Substitutions in a nanobody directed at a helicase-associated domain

The starting design is a 118-residue nanobody that sits with its CDR2 against a patch of helices and loops on a helicase-associated domain-containing protein, of which the sequence here may be a single domain. All structures and binding outcomes are computed predictions, with no experimental measurement behind them.

Target sequence: MTTYESKPVAKWNTRDFQAYLKAEHERLYGVPYVPFRGYQAEAGMLGRWVGTKRKPGEHGAELTKRFIDLCFAEYKPSLEYPGLSFGFMQTFMGRNLQRASSALAAEQQRAERNEGVDNTWF

Starting nanobody: EVQLVESGGGLVQPGRSLTLSCAASGFTVSKHDMGWYRQAPGKQRELVAAIDGGAALYADSVKGRFTISRDNAKNSIYLQMNSLRPEDTALYYCAADRVSDGAIGLYWGQGTQVTVSS

This is the structural model for those sequences.
Amino acid sequence: MTTYESKPVAKWNTRDFQAYLKAEHERLYGVPYVPFRGYQAEAGMLGRWVGTKRKPGEHGAELTKRFIDLCFAEYKPSLEYPGLSFGFMQTFMGRNLQRASSALAAEQQRAERNEGVDNTWF
Amino acid sequence: EVQLVESGGGLVQPGRSLTLSCAASGFTVSKHDMGWYRQAPGKQRELVAAIDGGAALYADSVKGRFTISRDNAKNSIYLQMNSLRPEDTALYYCAADRVSDGAIGLYWGQGTQVTVSS
């Protein structure tokens, strides 16, 4: 069994994302992660987002991870509503996908500018 | 077979309260992601509040004033709307995910009108 921590996000598959959701939910909110509609339905949703061996994903692994991170950061647990699931994220928190996409684009533009800068001006 | 029937809308003065109800049939509300949306004339439909087994989420414009809740025995969700403002005037829709038939998107009710005016 390979943990998602030992590989780059671009190589994460559906099981890696399920493990990530579980670990981060428990770390951030202090309660177990429960995929509201079950792990099989969650695997289907994640496979559509990040792709499978047979089909490319709609968003890819890196954008999907950033989306998940923004959703966890936005949501504030309470005693009555202590948790979050990927199904809820994709249904009701879709603005975070736009935010994640913008942040990734900005990071790539900064990296491209920094790679093009030659520090021999002296 | 799947139906969502909203009720409880009406004309109210600013600062007053209303409770919207959404009765579901053809599925069990406790097993679905559910929400309230609203659409004012000339605007896009927007999420107001959402609920599932572990989460509840609110639009910034209604947080602290509106409360979503669920009654599994009545197979219903509710929206308690306090401190109503004229900008809350809209057609309010109940929505549910389509996990029961595997389709993408949401089931929608017919909507109930809320009008907040002096």

Residues are numbered sequentially along each chain, not by an antibody scheme. The site is strongly aromatic. Target F88 is surrounded by binder D33, A50, D52, A55 and L57, while target F92 meets binder D33 and A50 and the framework residues Y37 and L47. Binder I51 and A56 lie against target Y81, and the backbone at binder G54 and A56 hydrogen-bonds to target G83 and Y75, respectively. From CDR3, D97 forms a salt bridge with target R37, and V99 rests against the same arginine. Each candidate is made from the best design so far, the incumbent, and compared with it.

1. With G53R in place, the binder is predicted to underperform the incumbent. This CDR2 glycine only grazes target F36, whereas arginine lies against the ring, and binder I104 picks up target R48. Added contacts do not explain a loss, though the loop may need the backbone freedom of glycine. G53 stays.

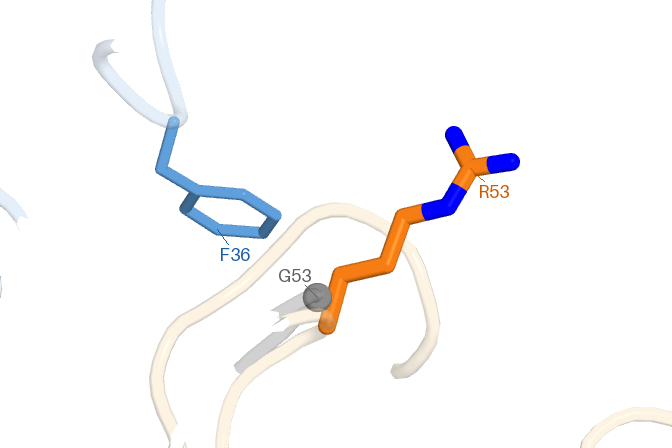
G53R beside target F36, with the old residue in gray, the new side chain in orange and target residues in blue. Each close-up shows one of several predicted models, with close polar atoms joined by dashes; some don't hold up in repeat predictions, and the text doesn't count them.

2. For A56L, the computed verdict is a large loss. In CDR2, alanine fits against target Y81 while its backbone hydrogen-bonds to target Y75. The leucine variant has no reliable docked arrangement. My reading is that the backbone comes too close to these tyrosines to leave room for a bigger side chain, and A56 is retained.

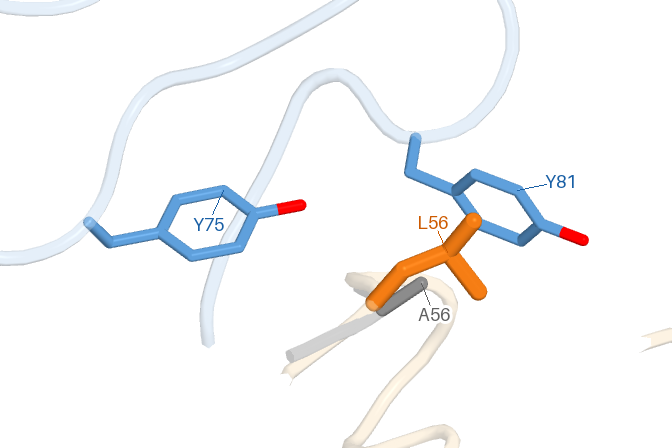
A56L laid onto the earlier design's pose, with target Y75 and Y81.

3. For binding to the target, I51V is predicted to be neutral. Valine is one carbon shorter than isoleucine but still reaches target Y81 from CDR2, so that carbon seems to contribute little. The incumbent is unchanged.

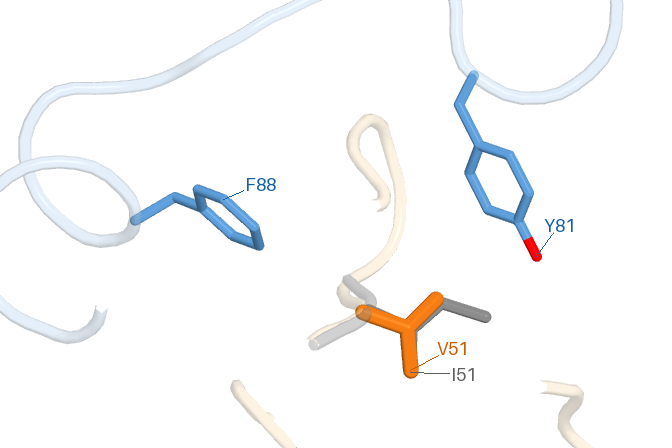
I51V with target Y81 and F88.

4. What I51R does to modelled binding is essentially nothing. Arginine keeps the contact with target Y81 and adds a hydrogen bond to it, perhaps earning only enough to pay for ordering and desolvating a long side chain. Three different residues thus serve about equally here, and I51 remains.

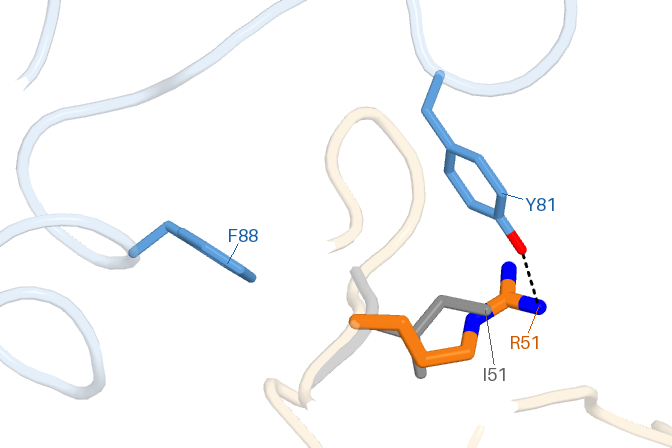
I51R with target Y81 and F88.

5. Consider S30E: predicted affinity is neither raised nor lowered. Serine at this CDR1 position just brushes target F36, and glutamate does no more. The new charge finds no partner, as one might expect at the rim of an interface, and is not carried forward.

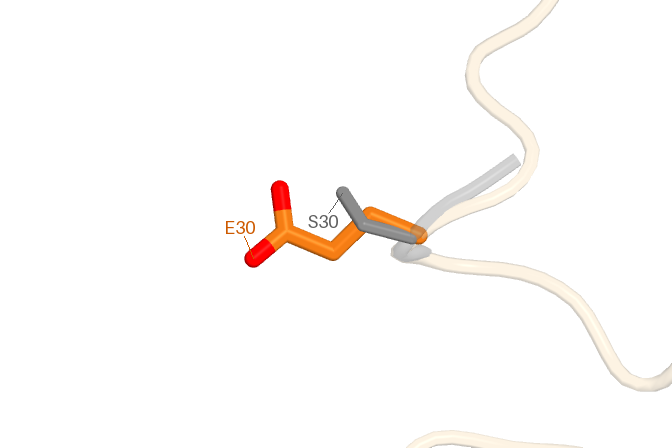
S30E, with no target residue near enough to be drawn.

6. With L57V in place, the modelled binder falls far short of the incumbent. This CDR2 leucine leans on target F88, and with valine the complex can no longer be placed with confidence. Valine is also hydrophobic, but it is shorter and branches next to the backbone, so reach and shape probably matter. Leucine is kept.

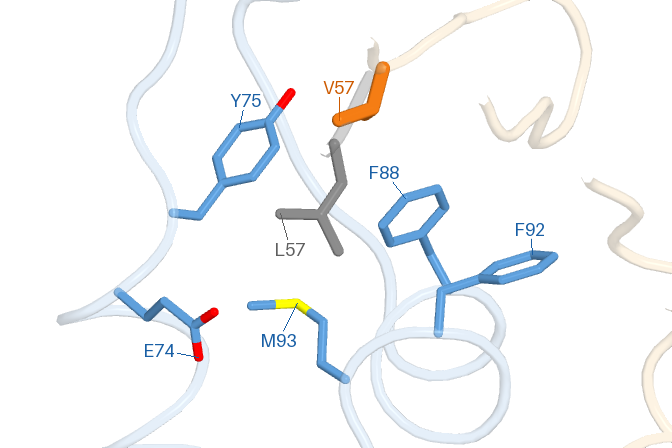
L57V among target E74, Y75, F88, F92 and M93.

7. The computed verdict on K31A is neutral. The CDR1 lysine makes only glancing contact with target F36 and R37. With alanine, the binder backbone hydrogen-bonds to that arginine, an interaction that needs no particular side chain. Removing a positive charge near it brings no evident benefit, so K31 stays.

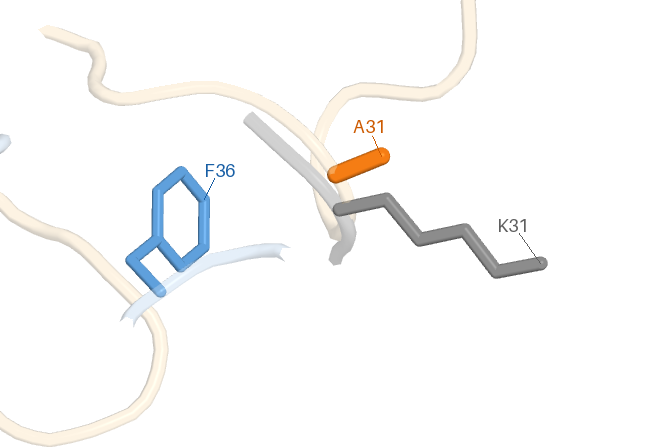
K31A beside target F36.

8. L57Y is predicted to be severely detrimental to binding. The leucine contact with target F88 gives way to a complex with no dependable pose. An aromatic residue might seem suited to this surface, but tyrosine is longer, flatter and more polar. Taken with valine, it suggests a space fitted to leucine, which the incumbent keeps.

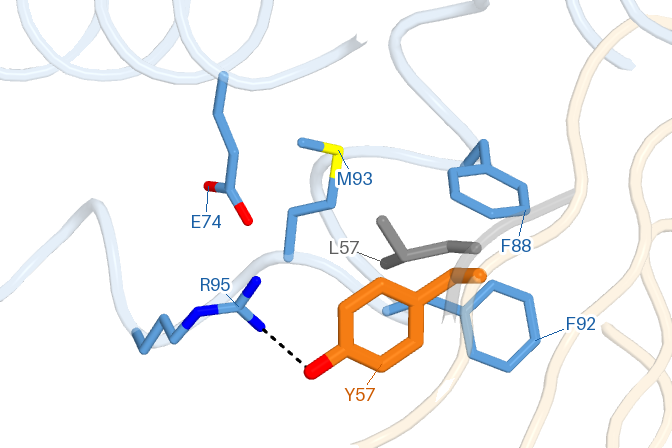
L57Y among target E74, F88, F92, M93 and R95.

9. What D52E does to predicted binding is reduce it sharply. The CDR2 aspartate is tucked against target F36 and F88, and the glutamate variant finds no convincing binding mode. Since the charge is the same, the extra methylene is the likely problem, either crowding the rings or displacing the carboxylate. The substitution is dropped.

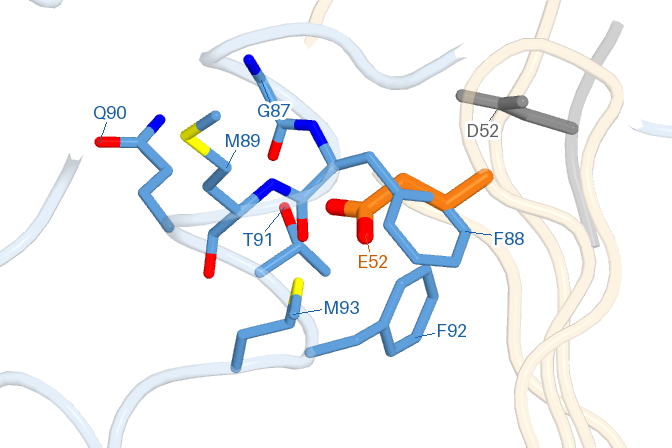
D52E laid onto the earlier design's pose, with the target stretch from G87 to M93.

10. Consider D33N, which leaves expected affinity about where it was. The CDR1 aspartate touches target F88 and F92. Asparagine holds both, adds target F36 and T91, and hydrogen-bonds to the backbone of target G87, while binder I104 gains target R48. The cost of burying a polar amide among phenylalanines may offset these additions, and the incumbent stands.

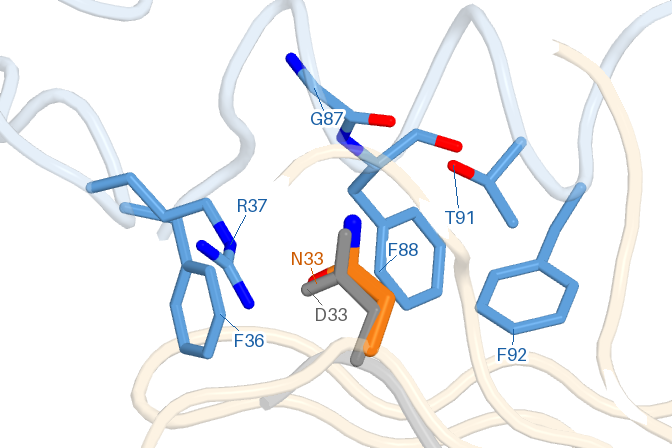
D33N with target F36, R37, G87, F88, T91 and F92.

11. With H32F in place, the binder is expected to bind less well than the incumbent. The CDR1 histidine skims target F36, and phenylalanine skims both that ring and target R37, while binder D97 gains contact with target T91. These small shifts do not account for the loss, although phenylalanine does lack histidine's ability to hydrogen-bond. H32 is retained.

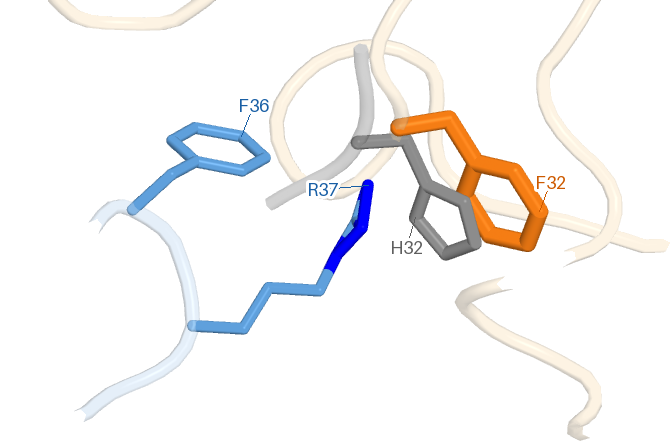
H32F beside target F36 and R37.

12. For A50L, the predicted verdict is a heavy loss. The alanine methyl at the base of CDR2 sits against both target F88 and F92, and the leucine variant cannot be docked reliably. A larger side chain would plausibly hold these rings away from the other binder residues that surround them. Alanine stays.

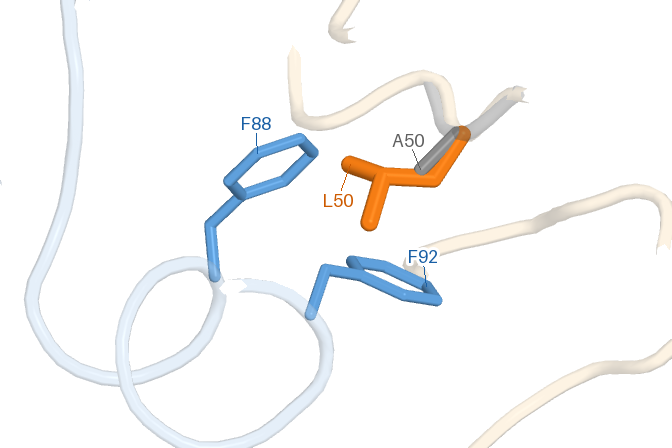
A50L laid onto the earlier design's pose, with target F88 and F92.

13. For modelled binding, D52L is strongly detrimental. Aspartate's neighbours, target F36 and F88, look like good company for leucine, yet no trustworthy pose emerges. Glutamate kept the charge and leucine removes it, but both are bulkier, so I suspect that this position needs aspartate's compact geometry, possibly to shape CDR2. D52 is kept.

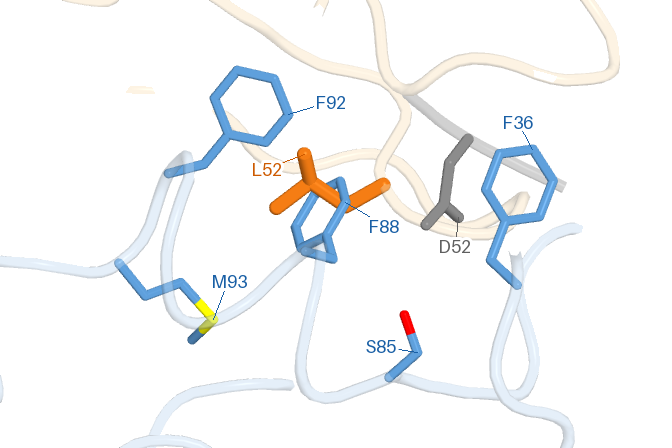
D52L laid onto the earlier design's pose, with target F36, S85, F88, F92 and M93.

14. What G54R does to predicted binding is improve it. The CDR2 glycine offers just a main-chain hydrogen bond to the backbone of target G83. Arginine preserves that bond, lies along target V34 and hydrogen-bonds to the backbone of target P32. Its long stem and polar tip appear to extend the interface onto a neighbouring loop. Binder I104 also gains target R48, but that happened without benefit in G53R and D33N. The G54R variant becomes the incumbent.

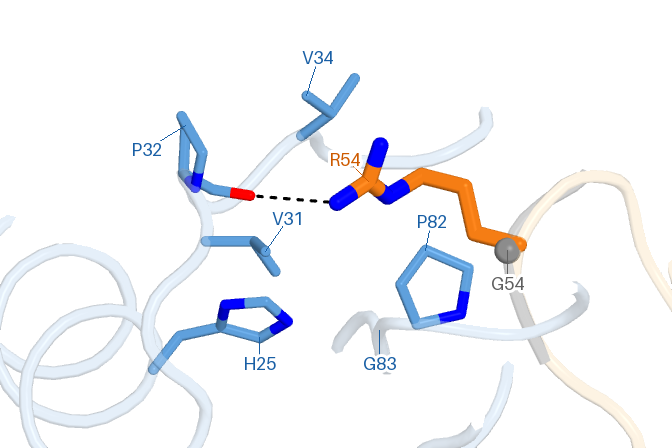
G54R with target H25, V31, P32, V34, P82 and G83.

15. Consider D33L, added to G54R: computed affinity is raised. In this background aspartate touches target F36, F88 and F92, and leucine keeps all three and adds target T91. Asparagine reached the same residues without a gain, albeit in the earlier background, which points to leucine's nonpolar character as the advantage. Elsewhere, binder D97 and V99 gain target F36, binder A103 replaces I104 against target R48, and the backbone of binder K31 loses a hydrogen bond to target R37. G54R/D33L is the new incumbent.

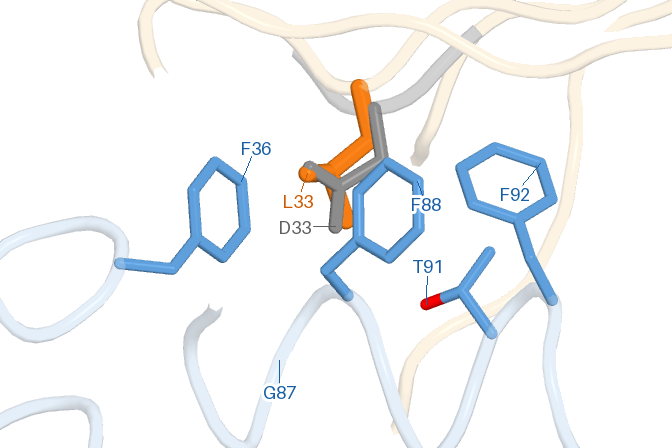
D33L among target F36, G87, F88, T91 and F92.

16. With D97K in place, the binder is predicted to do far worse than the incumbent. The CDR3 aspartate pairs with target R37 and touches target F36, whereas lysine contacts only target T91. Binder H32 also loses its hydrogen bond to target R37, and binder I104 comes off target F36 and M45. Putting like charges where there was a salt bridge probably unsettles this whole side of the interface. D97 stays.

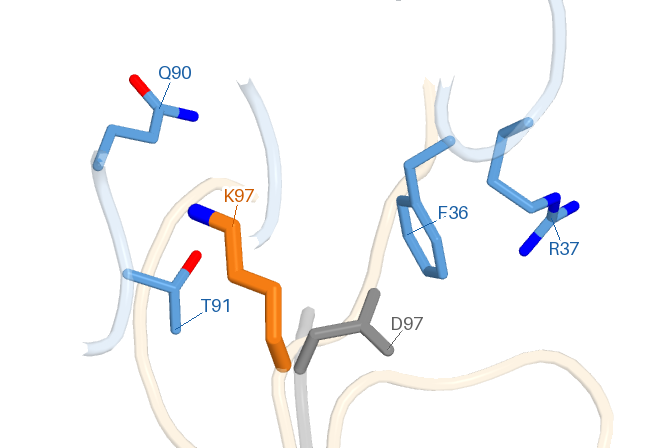
D97K with target F36, R37, Q90 and T91.

17. The modelled verdict on I104V is neutral. This CDR3 isoleucine spreads over target F36, M45, G87, Q90 and T91, while valine keeps only a slight touch on target Q90. The contacts would suggest a loss and do not explain the tie. The partners of I104 vary between candidates, so it may be loosely seated. The incumbent keeps isoleucine.

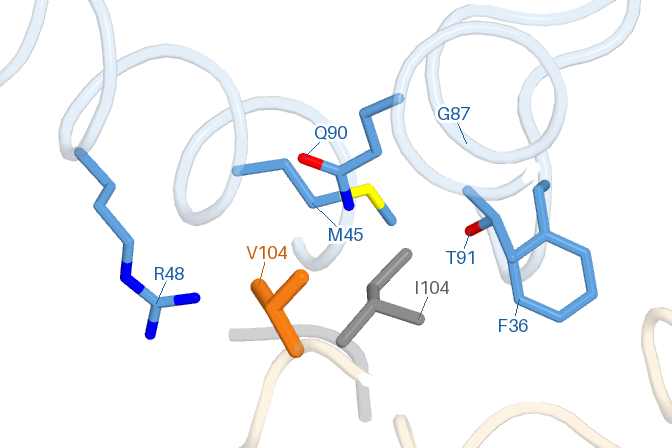
I104V with target F36, M45, R48, G87, Q90 and T91.

The best design overall is D33L/G54R. It is predicted to bind far better than the starting nanobody, and its interface is modelled with confidence.

Final nanobody: EVQLVESGGGLVQPGRSLTLSCAASGFTVSKHLMGWYRQAPGKQRELVAAIDGRAALYADSVKGRFTISRDNAKNSIYLQMNSLRPEDTALYYCAADRVSDGAIGLYWGQGTQVTVSS

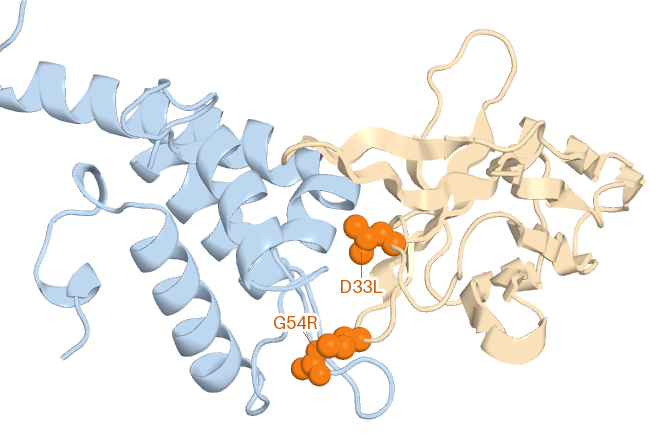
The whole final complex, with the target in pale blue, the binder in pale orange and the D33L/G54R side chains as orange spheres.

The predictions favor a binder that fits closely around target F88 and F92, with leucine at binder position 33, a small alanine at 50, aspartate at 52 and leucine at 57. Framework Y37 and L47 complete that surface, though neither was varied. On the flanks, the predictions favor alanine at binder 56 against target Y75 and Y81, arginine at 54 to reach target P32 and V34 while keeping the main-chain bond to target G83, and aspartate at 97 with histidine at 32 to engage target R37.

Binder positions 30, 31, 51 and 104 tolerate the substitutions tried, with no predicted gain. The changes to avoid most are extra bulk at 50, 52 or 56, a different shape at 57, and a positive charge at 97, followed by arginine at 53 and phenylalanine at 32. Additional contacts alone are a poor guide on this surface, where predicted binding improves when the new side chain suits its surroundings and the close fit of CDR2 is preserved.